The target was gluconokinase from Alphaproteobacteria, an enzyme that phosphorylates gluconate; the sequence used may represent only one domain. The site comprised an exposed strand edge, the short helix after it and one face of a longer helix.

Target sequence: MDAIVVMGVAGCGKTSVGEELARRLGWQFLEGDGFHPPENIAKMSAGIPLQDEDRWGWLDTIAAHIVLAKEAKAPVVVSCSG

Starting nanobody (VHH): QVQLQESGGGLVQAGSSLRLACAATGSSISYYNLGWYRQAPGKQRGMVAIIGSGGKTIYADSVKGRFTISRDNAKNTVYLQMNSLKPEDTATYYCHALDLRPDYDTGYLYQYWGQGTQVTVSS

Structure prediction before any mutation:
């Protein structure tokens, strides 16, 4: 297992939990919401869910970065709003 | 900290080619995962291509065989060669960098975005 995904609604503390988990494991921490444009972050923070088609593109990005981390043998904790 | 500046966008006819460049300043890109993302009006920003620090490439299905991402660490620049362009490729294209040198205390990987360059493909 070279990746752990920590998911939750925006504002639930998933970034703090993910960072602490990464620190305890000695792993990298990737903020998955950093791939969203600011308007999507605002919607999620206000509790407005993204539609499924929006999520699939973003998940493709997350998966691609996990693949790169696996190839580099650099395990990662990823936080995602879900 | 790195700053990213895209260039090479424009208006082209379907079937044409275009090469985007993303020049980085403030830090060497040798330790970064680099990528190109695009966003059309009314759509979400989506991955086009990424290239790892070790050179591995990953492409969105919609561009495989037509687009090629490359990096030149000596010029501190990442490129996107776009061949056989289609109207569906019309979008703002953004450069993205993920610094693989984690924050010592937290493991956090910093991310950076460029301002974007417009590509418009007319039929």
């Amino acid at each position: 297992m070279d990746a752990i995904v920590v998911m939750g609604v925006a504002g639930c503390g998933k970034t703090s939990v993910g960072e602490e988990l990464a620190r305890r494991l000695g792993w990298q921490f990737l903020e998955g919401d950093g791939f969203h444009p600011p308007e999507n972050i605002a919607k999620m923070s206000a509790g407005i869910p993204l539609q499924d088609e929006d999520r699939w593109g973003w998940l493709d990005t997350i998966a691609a970065h996990i693949v790169l981390a696996k190839e580099a043998k650099a395990p990662v904790v990823v936080s995602c709003s879900g | 900290q790195v700053q990213l500046q895209e260039s090479g966008g424009g208006l082209v006819q379907a079937g044409s080619s275009l090469r985007l460049a993303c020049a980085a300043t403030g830090s060497s890109i040798s330790y970064y995962n680099l990528g190109w993302y695009r966003q059309a009006p009314g759509k979400q920003r989506g991955m086009v291509a990424i290239i790892g620090s070790g050179g591995k490439t990953i492409y969105a299905d919609s561009v495989k065989g037509r687009f090629t991402i490359s990096r030149d660490n000596a010029k501190n620049t990442v490129y996107l060669q776009m061949n056989s362009l289609k109207p569906e490729d019309t979008a703002t294209y953004y450069c993205h960098a993920l610094d693989l040198r984690p924050d010592y205390d937290t493991g956090y990987l910093y991310q950076y975005w460029g301002q974007g360059t417009q590509v418009t493909v007319s039929s």

Numbering is sequential along each chain and follows no antibody scheme. At the outset, the binder's CDR3 paired with the target strand at Phe29, its framework covered target Phe35, and its CDR1 and CDR2 met the helix around target Leu68. No experiments were involved, so all structures and binding effects are computational predictions. Each candidate was built on and compared with the reference, the best design up to that point.

## Candidate 1: L98E/G107S/Y108K

In CDR3, Leu98 lay against target Leu30, Gly107 made a backbone hydrogen bond with target Phe29, and Tyr108 rested on target Phe29 and Glu31. The predicted binding outcome for L98E/G107S/Y108K was a loss. No reliable pose emerged. Placing charges against hydrophobic strand residues may have been costly, but the substitutions were not separated.

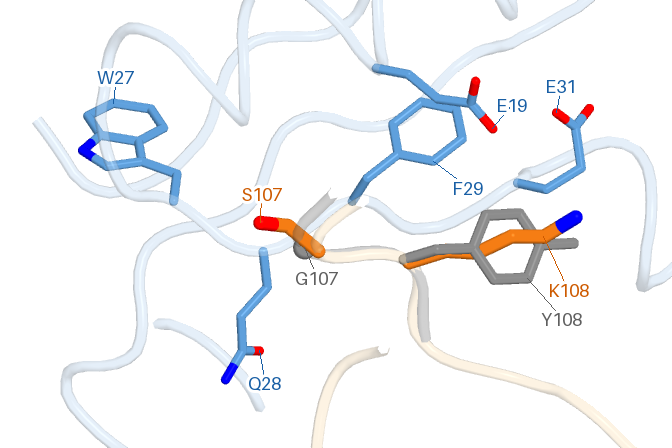
G107S and Y108K near target Glu19, Trp27, Gln28, Phe29 and Glu31, with old side chains gray, new ones orange and target residues blue. Dashes in these pictures mark polar contacts in a single prediction; the text follows the consensus of the predictions, so the two can differ.

## Candidate 2: L98Y/L109F

Binder Leu98 contacted target Leu30, while CDR3 Leu109 touched target Gln28 and Phe29 and paired with the Phe29 backbone. With L98Y/L109F, binding was expected to stay about the same, so the reference stood. In a shifted pose, Tyr98 hydrogen-bonded to the backbone of target Phe29 and Glu31 and met Leu30 and Phe35, whereas binder Phe109 found no stable contact. The gains and losses may have cancelled.

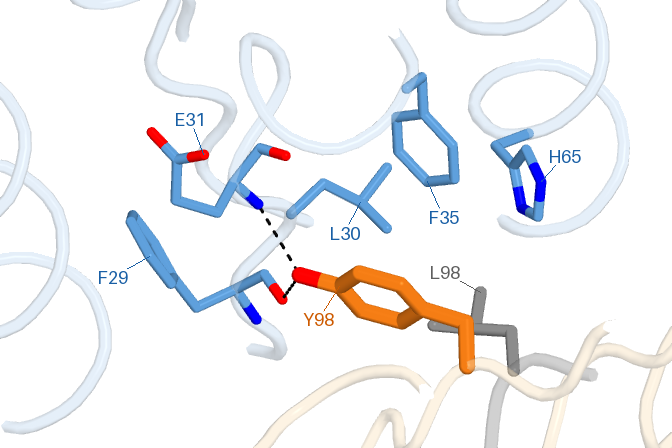
L98Y with target Phe29, Leu30, Glu31, Phe35 and His65.

## Candidate 3: G52Y

Gly52 in CDR2 only grazed target Leu68. Applied to this binder, G52Y was predicted to be highly detrimental. The complex could not be modelled with confidence, suggesting that there was no room for a ring beside the helix or that CDR2 needed glycine's backbone freedom.

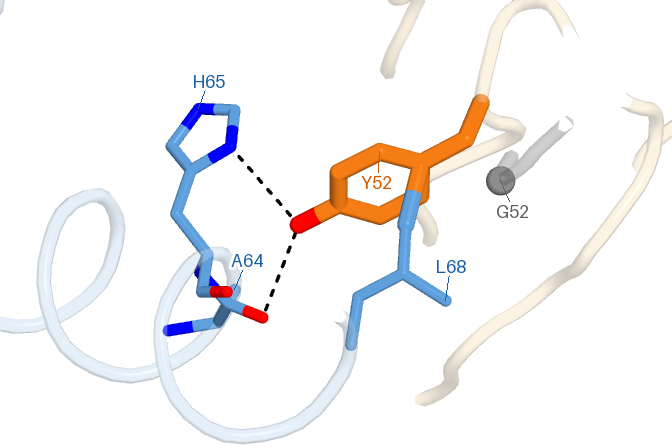
G52Y with target Ala64, His65 and Leu68.

## Candidate 4: D105T

Asp105 in CDR3 brushed target Arg23. Predicted affinity following D105T was essentially unchanged, and the substitution was not kept. Threonine made the same marginal contact, so the acidic group had probably not formed a useful salt bridge.

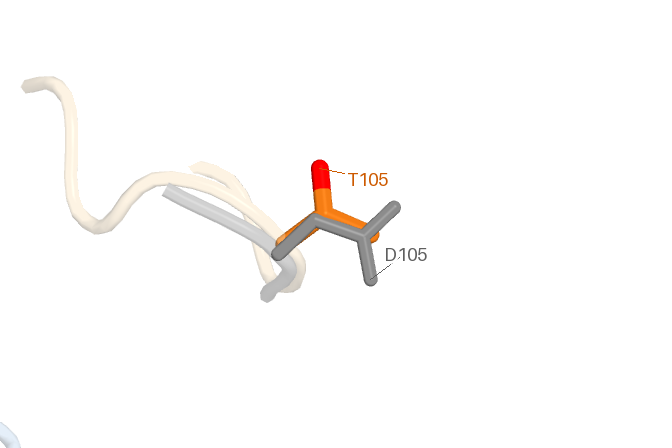
D105T, with no target residue close enough to be drawn.

## Candidate 5: I50T/L109I

Ile50 in CDR2 covered target Ala64, His65 and Leu68, and binder Leu109 lay along target Gln28 and Phe29. Modelling of I50T/L109I indicated impaired binding. Ile109 retained the strand contacts and added target Leu30, but Thr50 scarcely reached the helix. The smaller, more polar residue at 50 was the likelier cause, though it was not tested alone.

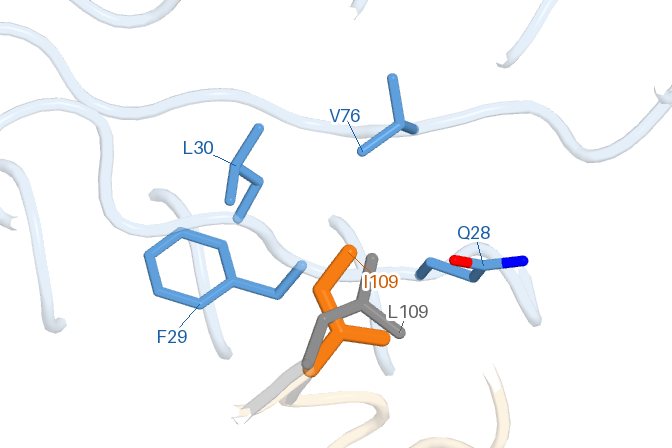
L109I with target Gln28, Phe29, Leu30 and Val76.

## Candidate 6: K56A/Y108F/L109N

Lys56 in CDR2 lay across target Leu68 and Glu71, while binder Tyr108 and Leu109 held the target strand from Gln28 to Glu31. Against the reference, K56A/Y108F/L109N was a predicted loss. Ala56 hardly met the helix, Phe108 moved to target Thr15, and Asn109 touched only target Leu30. Binder Gly107 and Asn109 both lacked the backbone bond to target Phe29, so the design appeared to have loosened on both strand and helix.

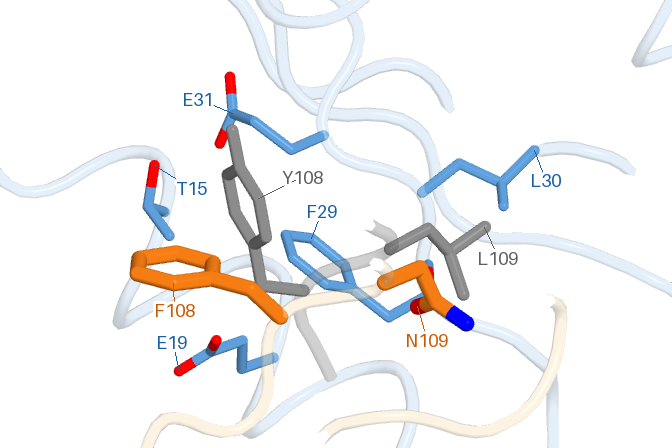
Y108F and L109N with target Thr15, Glu19, Phe29, Leu30 and Glu31, the old binder laid onto the new pose.

## Candidate 7: G52M/Y108M

Binder Gly52 sat at the edge of target Leu68, and binder Tyr108 contacted target Phe29 and Glu31. G52M/Y108M was expected to compromise binding severely. No dependable pose was found. This echoed G52Y and fitted an intolerance of bulk at 52, although losing the ring at 108 may have contributed.

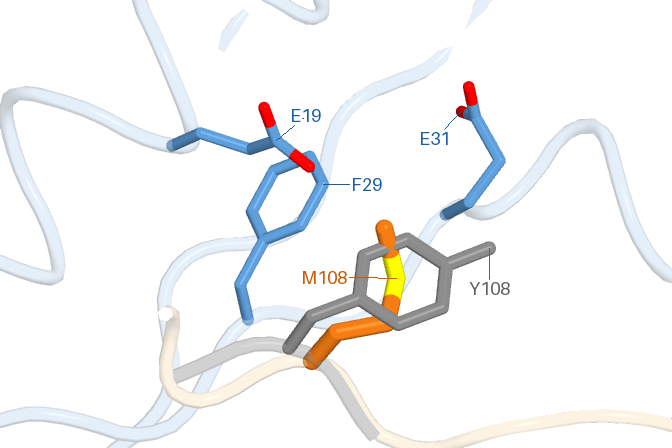
Y108M with target Glu19, Phe29 and Glu31.

## Candidate 8: Q111L

Gln111 in CDR3 hydrogen-bonded to the backbone of target Glu31 and rested against Gly34 and Phe35. Q111L was predicted to be very harmful to binding. The model gave no trustworthy pose. Leucine cannot supply the amide's hydrogen bond, which probably helped to anchor this binding arrangement.

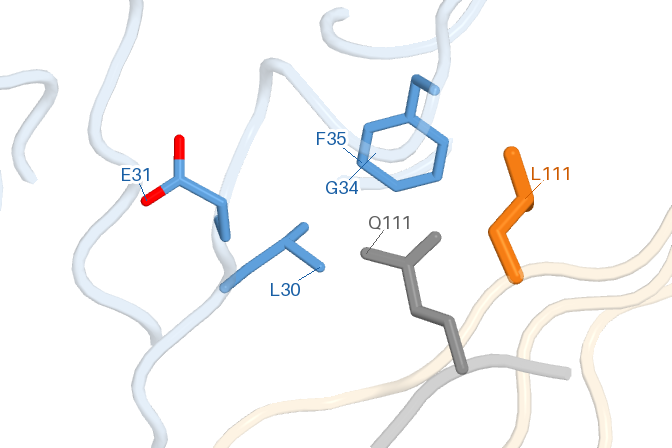
Q111L with target Leu30, Glu31, Gly34 and Phe35.

## Candidate 9: L109F

Binder Leu109 touched target Gln28 and Phe29 within the backbone pairing. Computed affinity following L109F alone was much lower. The pose became uncertain, perhaps because the ring crowded the paired strands. By comparison, Tyr98 in candidate 2 seemed to have compensated by gripping the strand itself.

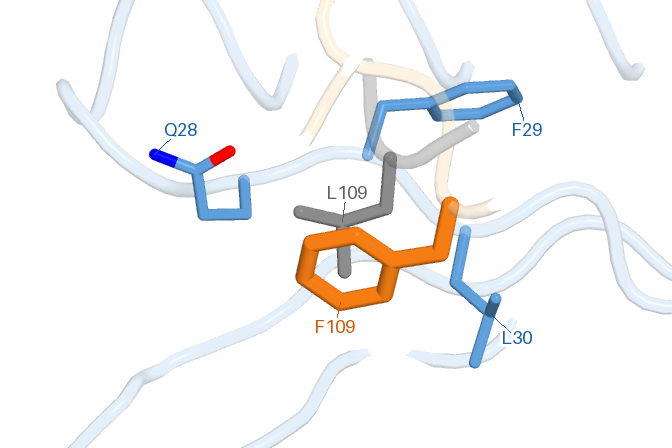
L109F with target Gln28, Phe29 and Leu30.

## Candidate 10: L100F/T106L/Q111V

In CDR3, Leu100 skimmed target Gln28, Thr106 lay loosely near target Glu19, Ala22, Arg23 and Phe29, and Gln111 bonded to the target's Glu31 backbone. The model gave roughly unaltered binding for L100F/T106L/Q111V, and the reference stayed. The pose shifted, with Phe100 on target Ala69 and Ala74 and Leu106 on target Arg23. Val111 kept target Gly34 and Phe35 but lost the hydrogen bond. New packing may have offset that loss, so the bond was evidently not essential in every setting.

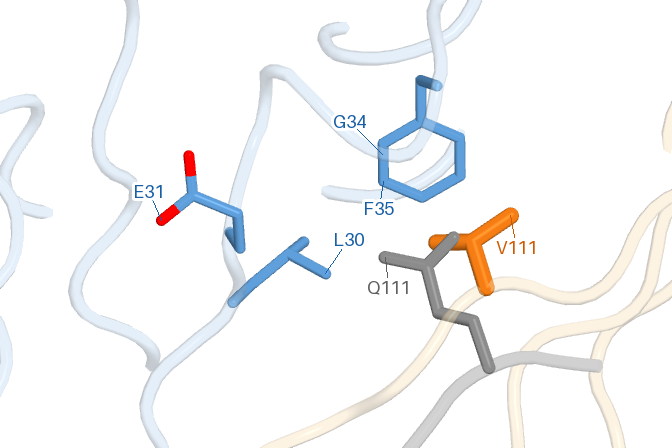
Q111V with target Leu30, Glu31, Gly34 and Phe35.

## Candidate 11: G54Q/T106A

Gly54 in CDR2 had no consistent target contact, and binder Thr106 only skirted target Glu19, Ala22, Arg23 and Phe29. The predicted outcome for G54Q/T106A was a gain, and it became the reference. Gln54 reached target Glu71 and Ala72, Ala106 settled against target Gly26, and binder Lys56 added target Val67. Wider coverage of the helix or a closer CDR3 fit could each have been responsible.

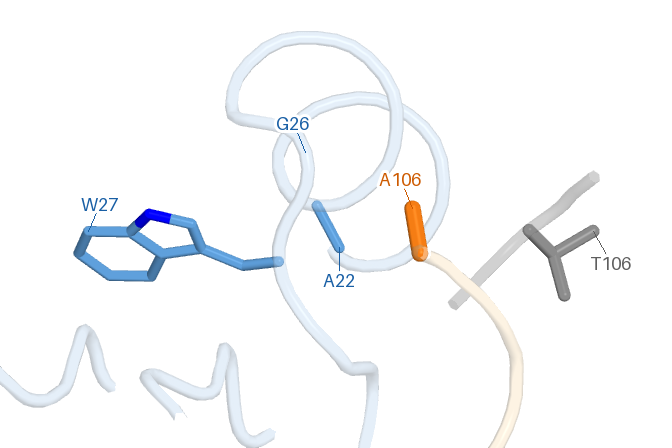
T106A with target Ala22, Gly26 and Trp27, the old binder laid onto the new pose.

## Candidate 12: N33I/D105T/L109A

Asn33 in CDR1 touched target Leu68, binder Asp105 now had no lasting contact, and binder Leu109 still lay on target Gln28 and Phe29. With N33I/D105T/L109A, binding was predicted to improve, and all three substitutions were carried forward. Ile33 covered target His65 and Leu68, while Thr105 grazed target Gly26 and Trp27. Ala109 kept the backbone bond to target Phe29 and met Leu30, and binder Leu100 closed on target Gln28, Ala69 and Ala74. A hydrophobic residue on the helix and less bulk at the strand were both plausible reasons, but neither was isolated.

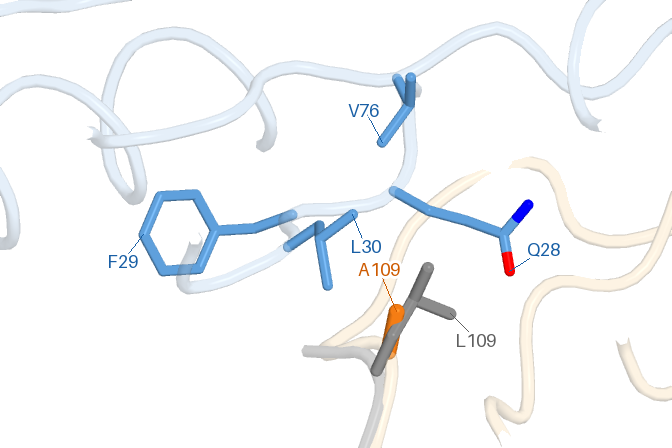
L109A with target Gln28, Phe29, Leu30 and Val76.

## Candidate 13: S53G

Ser53 in CDR2 made only glancing contact with target Ala72. S53G was predicted to benefit binding and entered the reference. Gly53 itself had no steady partner, but binder Arg101 gained a hydrogen bond and packing with target Gln28, and binder Met47 met target Ala64. The effect seemed indirect, perhaps through a more relaxed CDR2 turn.

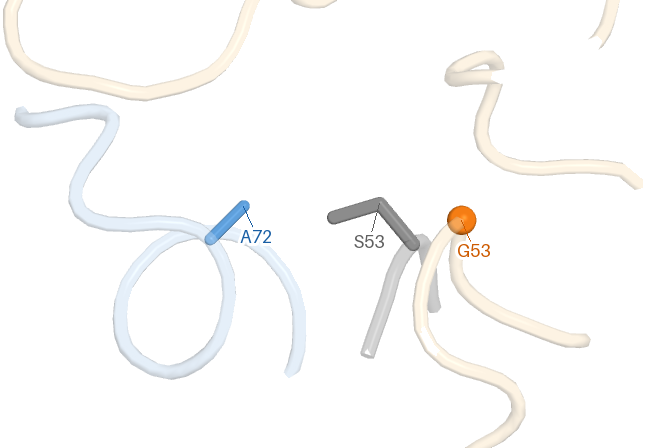
S53G with target Ala72.

## Candidate 14: I33M/Y104R

Binder Ile33 covered target His65 and Leu68, while Tyr104 in CDR3 lay on target Lys73 and Pro75 and bonded to the Lys73 backbone. Predicted affinity following I33M/Y104R was lower, so both were dropped. Met33 added target Ala69, but Arg104 left the Lys73 loop and hydrogen-bonded to target Gln28. Binder Arg101 lost its own bond to that residue, and binder Leu100 left target Ala69 and Ala74. The new side chains may have displaced useful contacts.

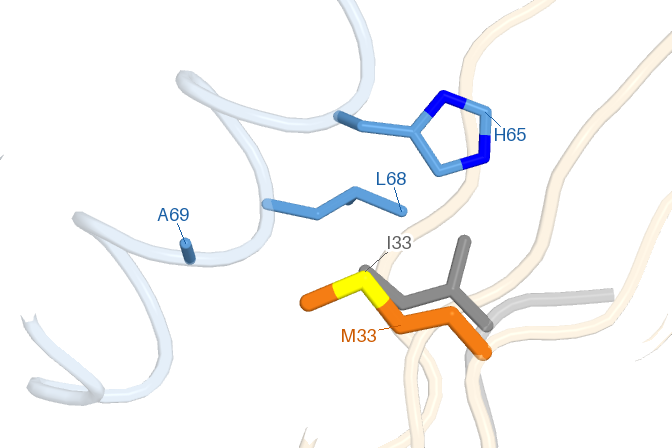
I33M with target His65, Leu68 and Ala69.

## Candidate 15: L98K/Y108K

Binder Leu98 and Tyr108 rested on target Leu30 and Phe29, respectively. The model indicated greatly impaired binding for L98K/Y108K. Lys98 kept target Leu30 and hydrogen-bonded to Gln28 and the Phe29 backbone, but Lys108 barely reached target Glu19 and Phe29. Binder Arg101 lost its bond to target Gln28, and binder Met47 and Ile50 lost helix contacts. As in candidate 1, charges seemed poorly suited to this hydrophobic stretch.

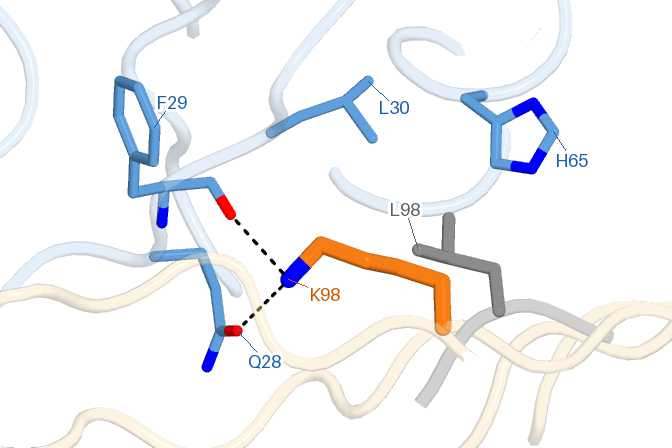
L98K with target Gln28, Phe29, Leu30 and His65.

## Candidate 16: Y104S

Binder Tyr104 lay against target Lys73 and Pro75 and shared a backbone hydrogen bond with Lys73. The predicted outcome for Y104S was a wash, leaving the reference in place. Ser104 preserved that bond and touched target Gln28 and Ala74. Since Arg104 had lost the bond, the backbone position probably mattered more than the ring.

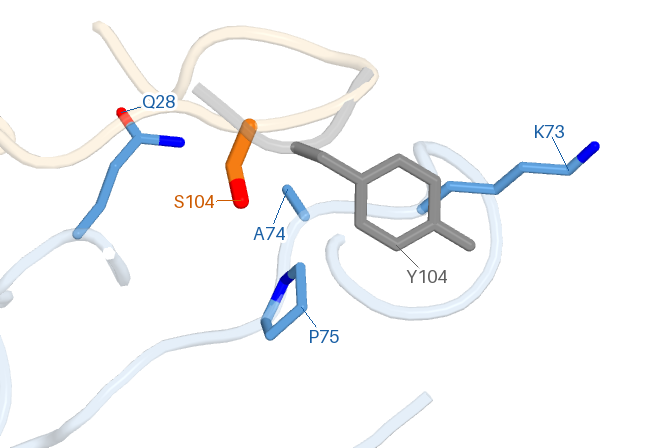
Y104S with target Gln28, Lys73, Ala74 and Pro75.

## Candidate 17: L100F/A106Y

Binder Leu100 fitted among target Gln28, Ala69 and Ala74, and binder Ala106 sat on target Gly26. L100F/A106Y was expected to weaken binding and was not adopted. Phe100 added target Val76, while Tyr106 added target Ala22, Arg23 and a backbone bond to Gly26. However, binder Arg101 lost its side-chain hold on target Gln28. The extra bulk may have disturbed CDR3, though the contacts did not clearly explain the result.

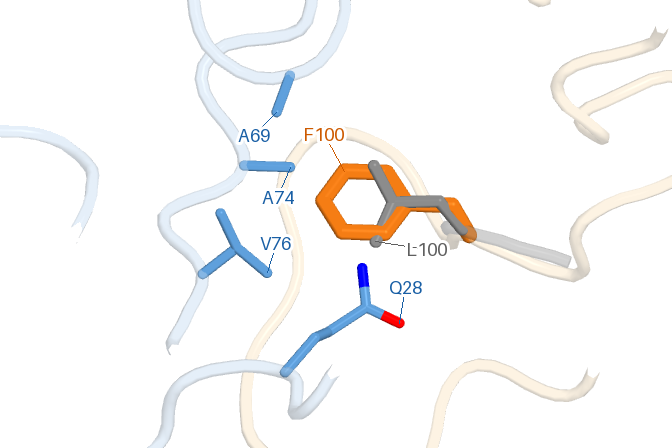
L100F with target Gln28, Ala69, Ala74 and Val76.

## The final design and the target's preferences

Candidate 13 was the best design overall, carrying N33I/S53G/G54Q/D105T/T106A/L109A. It had a confidently modelled interface and was predicted to bind far better than the starting nanobody.

Final sequence: QVQLQESGGGLVQAGSSLRLACAATGSSISYYILGWYRQAPGKQRGMVAIIGGQGKTIYADSVKGRFTISRDNAKNTVYLQMNSLKPEDTATYYCHALDLRPDYTAGYAYQYWGQGTQVTVSS

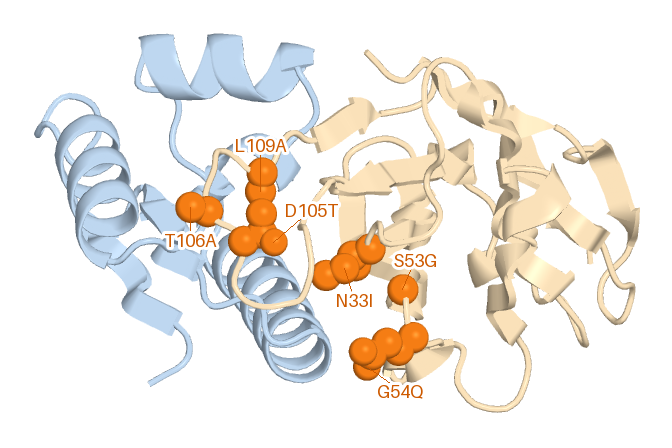
The final complex, with the target pale blue, the binder pale orange and side chains that differ from the start as orange spheres.

The predictions favored a CDR3 held by its backbone, with binder Gly107 and Ala109 paired to target Phe29, and binder Asp103 and Tyr104 bonded to the target's Ala72–Lys73 segment. Around this pairing, the best design used small residues at 106 and 109, hydrophobic Leu98, Leu100 and Tyr108, and hydrogen bonds from Arg101 to target Gln28 and from Gln111 to the target's Glu31 backbone. Position 104 also tolerated serine.

On the target helix from Ala64 to Glu71, the predictions favored aliphatic cover from binder Ile33, Ile50, Ile58 and the long chain of Lys56, with glycine at 52 and 53. Binder His96 and Trp113 covered target Phe35 but were never varied. The models argued against bulk at binder position 52, charges at 98 and 108 together, and uncompensated changes to phenylalanine at 109 or leucine at 111. Added contacts generally brought no predicted benefit when established ones were lost along the way.